Reading the interface between a minibinder and a DUF4240 protein

A tyrosine stands out from a helix of the target, a bacterial DUF4240 domain-containing protein, offering an aromatic ring and a hydroxyl at a site lined with leucines and charged residues. Every structure and binding effect described here is computed, not measured.

Target sequence: MDEATFWYLLAQAIELTEEKLEQKQVAEFQDLELANLKKLLSKLGEDELVGFQEIVDYLMDQAYTWPLWGAGYLIRGGLSDDEFTYFRAGLIMRGKEVYEGALSEPDSLADVPEILPCEDFLYLACETYEERSGDGAIYERYRETINLEPAGEPFDEDDETHLRETYPRLWDLYSQE

Starting minibinder, 63 residues: MKFDLTEDELKQLKVLMIAVQAQNDDGNIDELSESTKKKAKKFMEKFGMTYDDMFDVYKEYSK

Co-folded model of the target and the binder:
Amino acid sequence: MDEATFWYLLAQAIELTEEKLEQKQVAEFQDLELANLKKLLSKLGEDELVGFQEIVDYLMDQAYTWPLWGAGYLIRGGLSDDEFTYFRAGLIMRGKEVYEGALSEPDSLADVPEILPCEDFLYLACETYEERSGDGAIYERYRETINLEPAGEPFDEDDETHLRETYPRLWDLYSQE
Amino acid sequence: MKFDLTEDELKQLKVLMIAVQAQNDDGNIDELSESTKKKAKKFMEKFGMTYDDMFDVYKEYSK
Repeated sequence: MDEATFWYLLAQAIELTEEKLEQKQVAEFQDLELANLKKLLSKLGEDELVGFQEIVDYLMDQAYTWPLWGAGYLIRGGLSDDEFTYFRAGLIMRGKEVYEGALSEPDSLADVPEILPCEDFLYLACETYEERSGDGAIYERYRETINLEPAGEPFDEDDETHLRETYPRLWDLYSQE
Repeated sequence: MKFDLTEDELKQLKVLMIAVQAQNDDGNIDELSESTKKKAKKFMEKFGMTYDDMFDVYKEYSK
């Protein structure tokens, strides 16, 4: 599977979900989008499911950046390493345009409904593969690459001036209590 | 290929037909969601394809 087909599958799941829900209904939308995406994945062959998972892993690695982590920190009111993993999964589910916009300019996430963590997305292709094959052999069919450190310059969570200057729009939306 | 689709249009058709199969075991266009029906009808009109033509192209492309 190539990345273009991957994003068309995500777009298809979003379109099916938009028939019933608005994206402002963030939790309900995400749950139905997952269900719709699982139905689409159930029609893929085993090699295509492996390819889908490889692209998920690639996109997760590309999003492992300090600038995106700082944006997620503001959106979520704090964000541990594990929480940032699930946040990036939720970001991918918003589709190609939102994902690429956030990587190039993380403050652009001010233009979309709150990104919610989505651990279940990370396992969706593997679960679909296991349901079809009767075992967990999918992990033998691909290699996972893991970056040990985020790309870019670390942020200081206690430096409010830096956060406000780097993410002015997200600061205005999320930092007020 | 009987129809003149670009590689990108073939990818879009593939995903559309995956969605069709996910909604309808028999591939009956009347059982599809409104967004899926609209996309299918646009493809048929743009390329002069029948519904069966789209399914045949999808099968050949997905080999």

Edits are always to the binder, and target residues are labelled as such. Each mutant is made from, and compared with, the best design so far.

What do asparagine in place of Gln12 and glutamine in place of Ile18 do to the interaction? In the binder's first helix, Gln12 hydrogen-bonds to target Tyr8, and Ile18 rests against target Leu9, Leu40 and Leu44. They are predicted to loosen it greatly. No reliable complex emerges, perhaps because a polar amide suits the leucines poorly and asparagine has less reach.

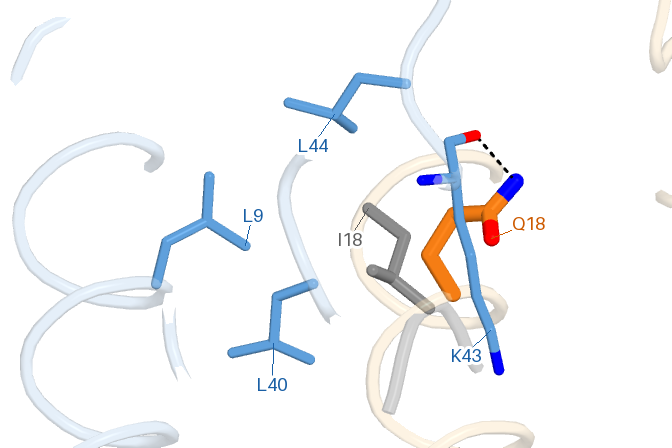
Glutamine (orange) in place of Ile18 (gray), with target Leu9, Leu40, Lys43 and Leu44 (blue). In every panel, a dashed line is a polar contact in that particular model; the text goes by what most predictions agree on, which may be fewer bonds.

True or false: methionine in place of Gln21, glutamine in place of Met44 and leucine in place of Met54 strengthen binding? Gln21 leans on target Lys43; the others, in the second and third helices, make no lasting target contact. True, predicted binding improves, and all three edits are kept. Met21 only grazes target Lys43, so the contacts leave the gain unexplained.

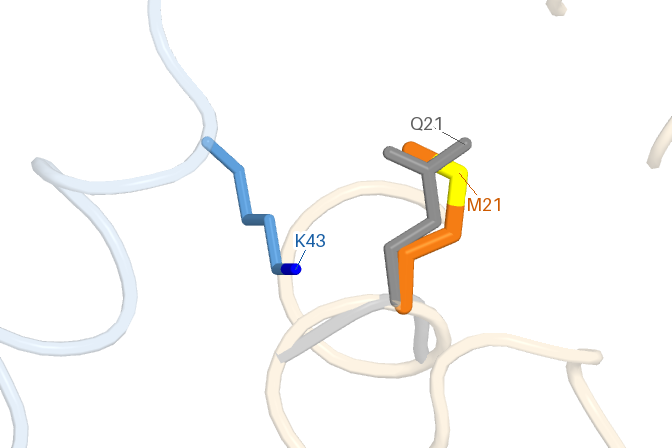
Methionine in place of Gln21, beside target Lys43.

If the binder carried methionine in place of Asp8, tyrosine in place of Lys11 and glutamate in place of Val15, would binding strengthen? All three touch target Tyr8; Lys11 also pairs with target Asp2, and Val15 meets target Leu9 and Gln12. No, it is predicted to weaken sharply, with no dependable docking. Lost polar bonds and a buried charge are plausible causes.

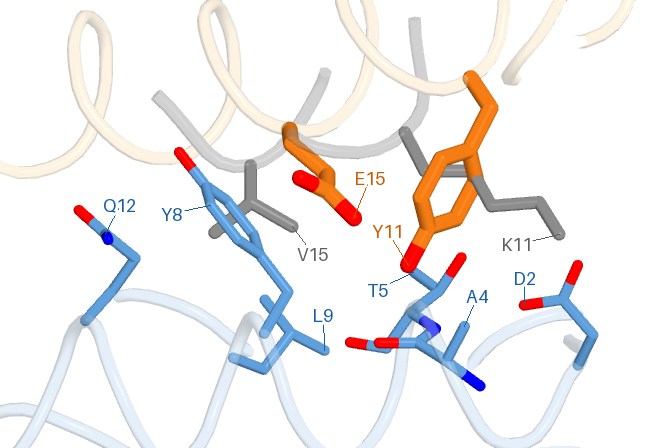
Tyrosine in place of Lys11 and glutamate in place of Val15, near target Asp2, Tyr8, Leu9 and Gln12.

What is the verdict on glutamate in place of Gln23 and valine in place of Ser35? Gln23 brushes target Leu16, while Ser35, in the second helix, hydrogen-bonds to target Glu19 through backbone and side chain. Favorable: modelled binding is stronger, and both edits carry forward. Valine keeps the backbone bond and lies against target Glu15 and Glu19, probably covering their nonpolar stems. Binder Thr36 gains a hydrogen bond to target Gln12, and binder Ile18 regains contact with target Leu44, although binder Ser33 loses its bond to target Glu19.

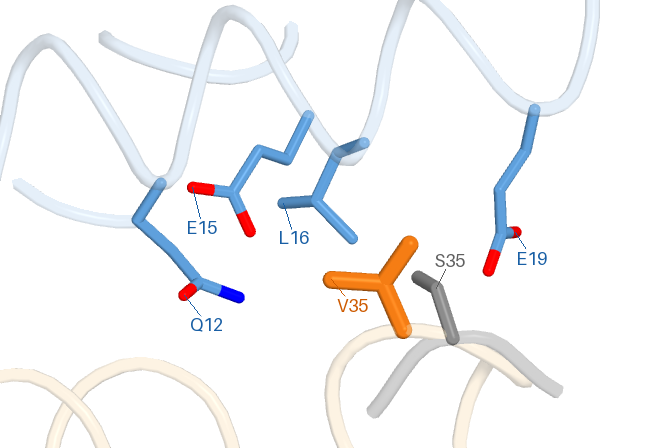
Valine in place of Ser35, with target Gln12, Glu15, Leu16 and Glu19.

With glutamate in place of Asp8 and serine in place of Val35, how well does this mutant bind? Asp8 lies against target Tyr8 and hydrogen-bonds to it; Val35 covers target Glu15 and Glu19. Less well, by prediction. Both positions keep their hydrogen bonds but lose their packing, and the recent gains at binder Ile18 and Thr36 vanish. Close fit seems to matter alongside hydrogen bonding.

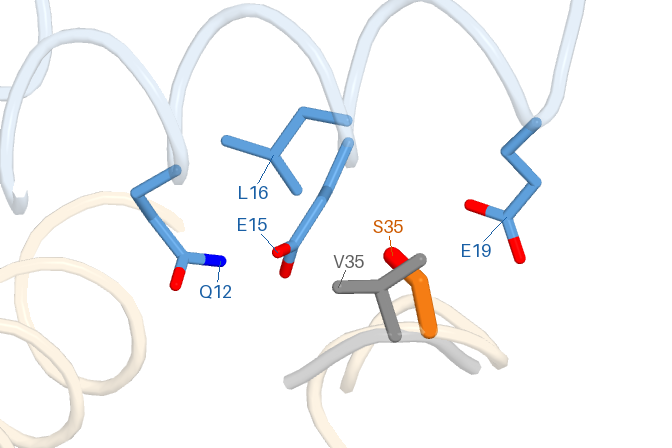
Serine in place of Val35, near target Glu15 and Glu19.

What is the binding consequence of glutamate in place of Asp8, which touches target Tyr8, and tyrosine in place of Ile18, on the target's leucine patch? Reduced binding is predicted. Tyr18 hydrogen-bonds to target Glu48, but both it and binder Ala22 lack contact with target Leu40, suggesting the ring is too bulky. Glu8 again keeps only its hydrogen bond.

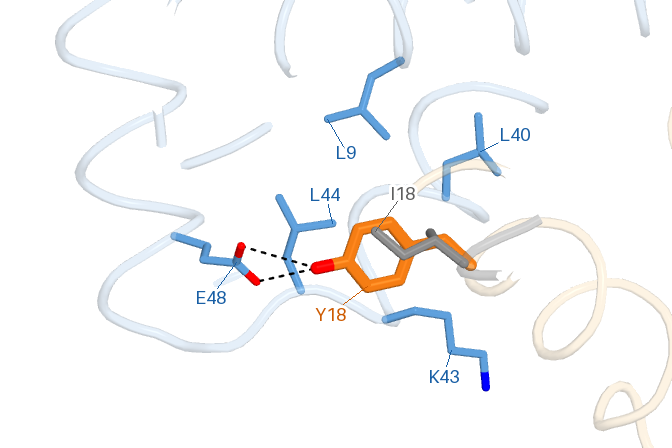
Tyrosine in place of Ile18, with target Leu9, Leu40, Lys43, Leu44 and Glu48.

What do serine in place of Glu23 and alanine in place of Val35 do to the interaction? Glu23 skims target Gln12 and Leu16, and Val35 sits against target Glu15 and Glu19. The computed interaction loosens greatly. Ser23 has no lasting contact and Ala35 hardly reaches the glutamates, so these side chains may be too short.

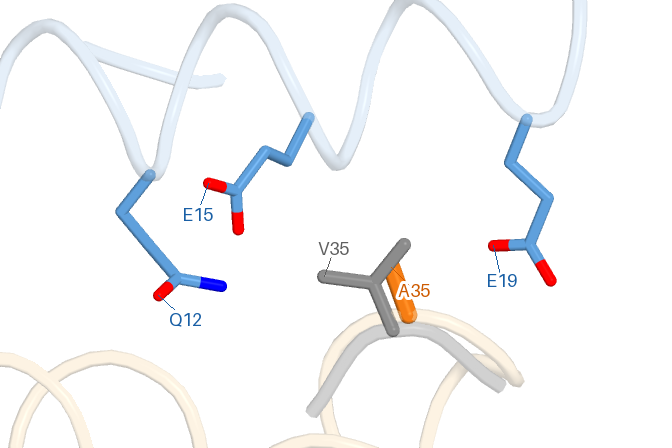
Alanine in place of Val35, with target Gln12, Glu15 and Glu19.

True or false: arginine in place of Lys11, alanine in place of Glu23 and arginine in place of Glu34 strengthen binding? Lys11 forms a salt bridge with target Asp2, Glu23 grazes the target, and Glu34 has a backbone hydrogen bond to target Glu19. False; predicted binding weakens. The bridge and bond survive, and binder Asp26 gains a salt bridge to target Lys39, while binder Ala22 leaves target Lys43. These mixed changes offer no clear explanation.

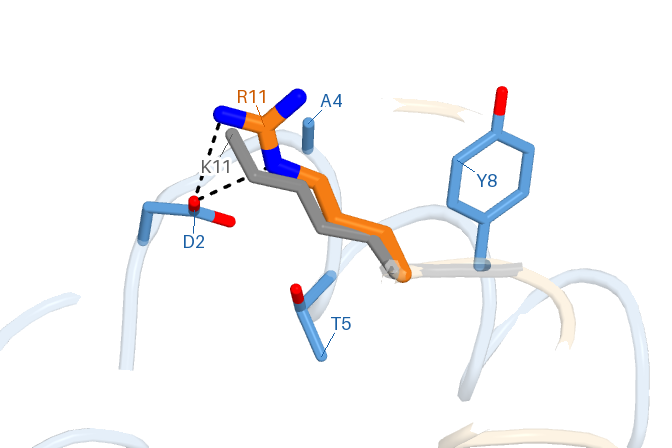
Arginine in place of Lys11, with target Asp2, Ala4, Thr5 and Tyr8.

Would binding strengthen with phenylalanine in place of Gln12, alanine in place of Val35 and serine in place of Thr36? The old residues hydrogen-bond to target Tyr8, Glu19 and Gln12 respectively, Val35 through the backbone. No, it is expected to weaken severely, and no convincing complex forms. Phenylalanine cannot supply the amide's hydrogen bond, and alanine probably gives up packing.

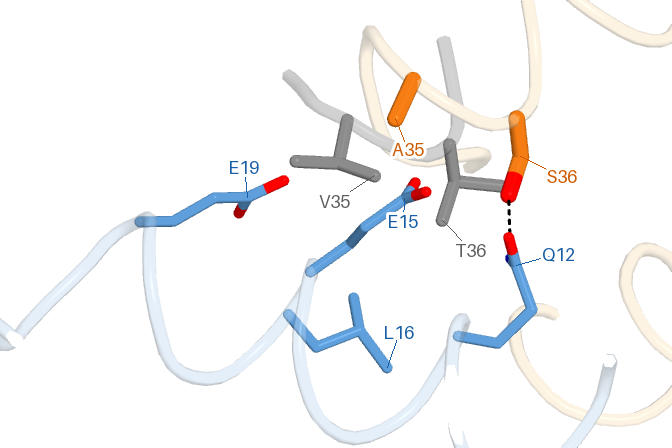
Alanine in place of Val35 and serine in place of Thr36, near target Gln12, Glu15 and Glu19.

What is the verdict on asparagine in place of Val15, glutamine in place of Glu34 and glycine in place of Val35? Val15 nestles among target Tyr8, Leu9 and Gln12; the others hold target Glu19. Unfavorable: far weaker predicted binding. The binder sits differently, with Asn15 hydrogen-bonded to target Asp2 and positions 34 and 35 disengaged. Losing both valines may remove the nonpolar surfaces that position it.

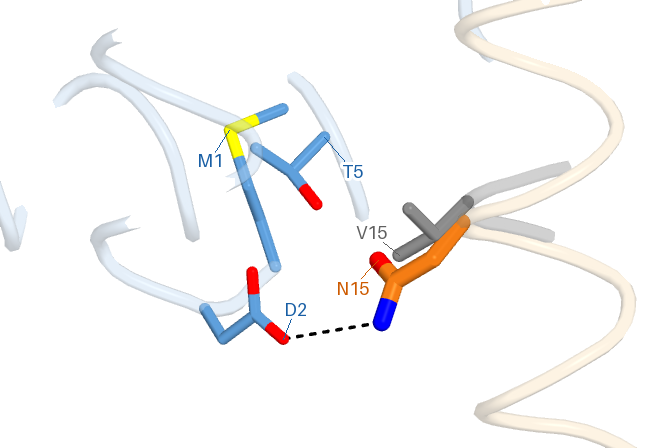
Asparagine in place of Val15, with the old binder laid onto the new pose, near target Met1, Asp2 and Thr5.

How well does the binder bind with leucine in place of Lys11, which touches target Asp2 and Tyr8, and phenylalanine in place of Met21, now resting on target Lys43? About as well as before, by prediction, and neither edit is kept. Leu11 retains the packing without the salt bridge, which may therefore be dispensable. Phe21 only brushes target Lys43.

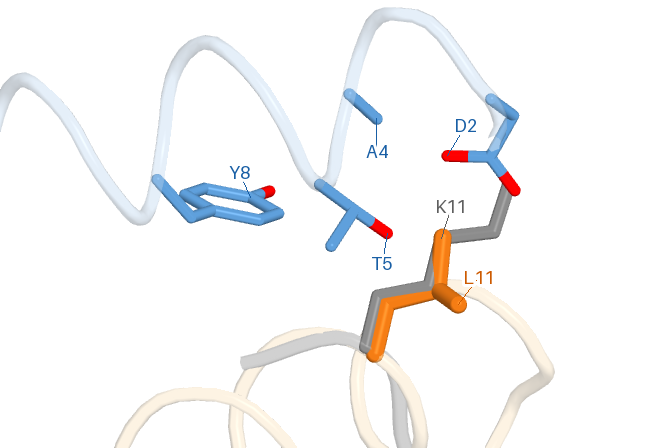
Leucine in place of Lys11, near target Asp2 and Tyr8.

What is the consequence of asparagine in place of Gln12, leucine in place of Val15 and valine in place of Ala22? The first two contact target Tyr8, and Ala22 tucks against target Lys39, Leu40 and Lys43. Modelled binding is greatly reduced, and the binder's placement becomes uncertain. Larger side chains may crowd snug positions, while asparagine may fall short of the tyrosine.

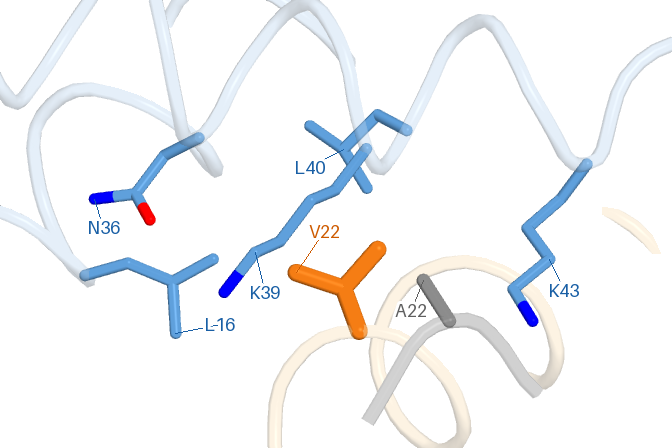
Valine in place of Ala22, near target Lys39, Leu40 and Lys43.

What do isoleucine in place of Ala19 and glutamine in place of Ala22 do to the interaction? Ala19 meets target Gln12, and Ala22 meets target Lys39, Leu40 and Lys43. They loosen it drastically in the prediction, leaving no trustworthy arrangement. The alanines probably let the first helix approach more closely than bulkier residues can.

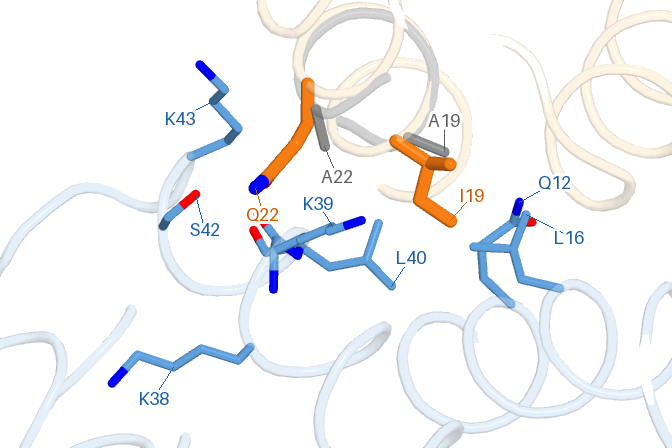
Isoleucine in place of Ala19 and glutamine in place of Ala22, laid onto the earlier pose, near target Gln12, Lys39, Leu40 and Lys43.

True or false: lysine in place of Ala22 and arginine in place of Glu34 strengthen binding? Ala22 adjoins target Lys39, Leu40 and Lys43; Glu34 has its backbone bond to target Glu19. False; predicted binding is far weaker, with no settled complex. A long, positive side chain beside the target's lysines could bring both crowding and repulsion.

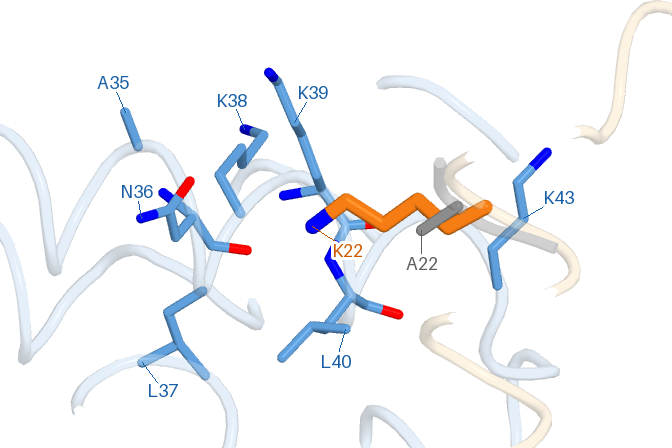
Lysine in place of Ala22, laid onto the earlier pose, near target Lys39, Leu40 and Lys43.

Would threonine in place of Ile18, valine in place of Glu23 and phenylalanine in place of Glu34 strengthen binding? Ile18 covers the target's leucines, Glu23 skims target Gln12 and Leu16, and Glu34 bonds to target Glu19. No, computed binding falls steeply, and no reliable contacts can be assigned. Smaller, more polar threonine is a likely contributor.

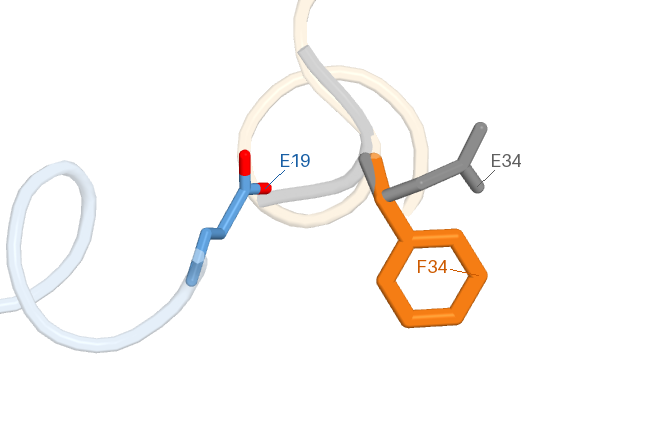
Phenylalanine in place of Glu34, laid onto the earlier pose, beside target Glu19.

What is the verdict on isoleucine in place of Val15 and leucine in place of Ile18? Val15 touches target Tyr8, Leu9 and Gln12; Ile18 touches target Leu9, Leu40 and Leu44. Unfavorable: weaker predicted binding. Ile15 adds contact with target Thr5, but Leu18 trades target Leu9 and Leu40 for target Lys43, and binder Ala22 also leaves target Leu40. The patch appears sensitive to shape as well as hydrophobicity.

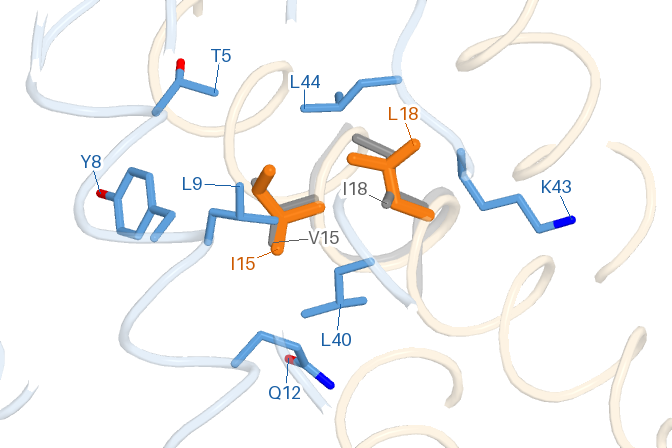
Isoleucine in place of Val15 and leucine in place of Ile18, near target Thr5, Tyr8, Leu9, Leu40 and Leu44.

With serine in place of Asn24, in a loop, and methionine in place of Phe43, in the second helix, how well does this mutant bind? Neither old residue has lasting contact with the target. Better than before, by prediction, and both edits are kept. The new residues make no lasting contact either, so any explanation, such as altered packing within the binder, is conjecture.

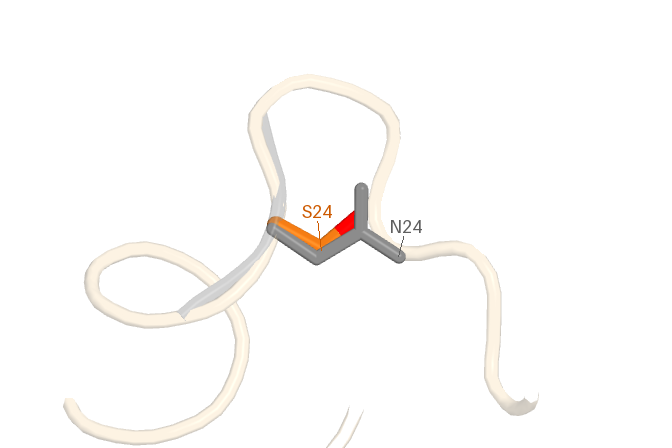
Serine in place of Asn24, with no target residue near enough to draw.

What is the consequence of phenylalanine in place of Ile18, tyrosine in place of Glu23 and lysine in place of Ser33? Ile18 occupies the target's leucine patch, while Glu23 and loop residue Ser33 lightly touch target Leu16. Predicted binding is sharply reduced, without a credible bound position. An aromatic ring at binder position 18 may again fit poorly, though the other edits could contribute.

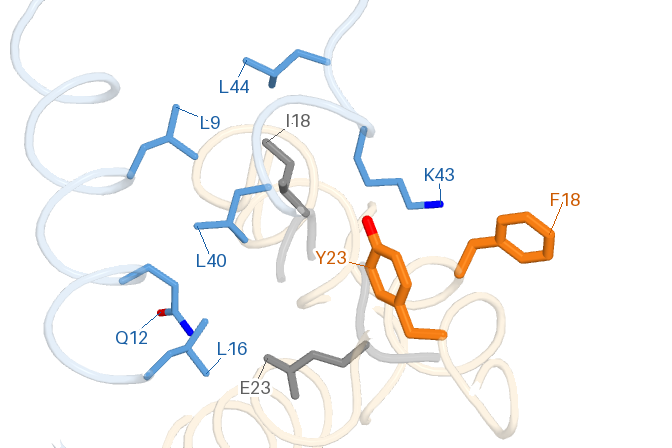
Phenylalanine in place of Ile18 and tyrosine in place of Glu23, laid onto the earlier pose, near target Leu9, Leu16, Leu40 and Leu44.

What do serine in place of Ile18 and alanine in place of Val35 do to the interaction? Ile18 presses on the target's leucines, and Val35 on target Glu15. They are predicted to loosen it greatly. No dependable complex appears, plausibly because both contacting helices lose nonpolar surface.

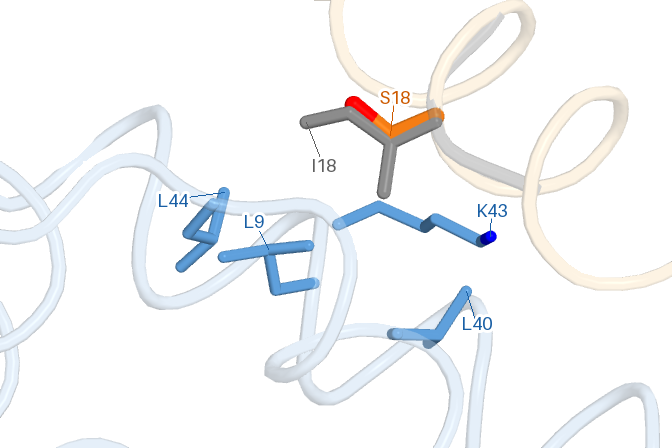
Serine in place of Ile18, laid onto the earlier pose, near target Leu9, Leu40 and Leu44.

The best design overall carries Met21, Glu23, Ser24, Val35, Met43, Gln44 and Leu54. It is predicted to bind far better than the start, with a confidently modelled interface.

Final sequence: MKFDLTEDELKQLKVLMIAVMAESDDGNIDELSEVTKKKAKKMQEKFGMTYDDLFDVYKEYSK

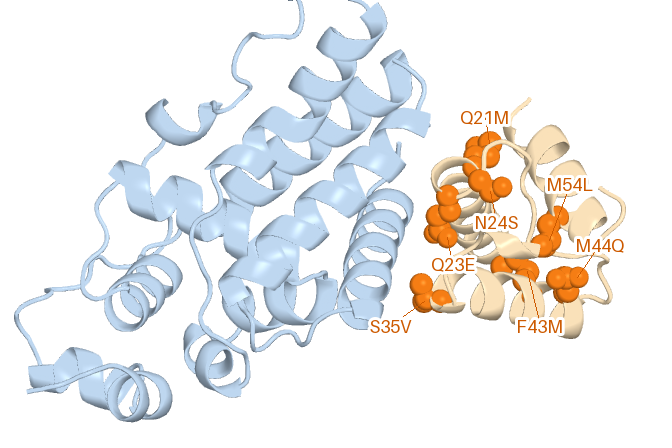
The final complex, with the target pale blue, the binder pale orange and side chains that differ from the start as orange spheres.

The predictions favor a closely fitted nonpolar face on the binder's first helix: Val15 against target Tyr8 and Leu9, Ile18 on target Leu9, Leu40 and Leu44, and small alanines at binder positions 19 and 22. Around it, binder Asp8 and Gln12 hydrogen-bond to target Tyr8, and binder Lys11 and Lys14 pair with target Asp2 and Glu48, although leucine seems tolerated at position 11. On the second helix, they favor Val35 against target Glu15, backbone bonds from binder positions 34 and 35 to target Glu19, and polar binder Thr36 and Lys39 bonding to target Gln12, the lysine also pairing with target Glu15.

They disfavor polar, aromatic or differently branched residues at binder position 18, polar or charged ones at 15, bulk at 19 and 22, and side chains smaller than valine at 35. Edits away from the interface can also improve predicted binding. Because every mutant combines edits, each preference for a single position remains an inference.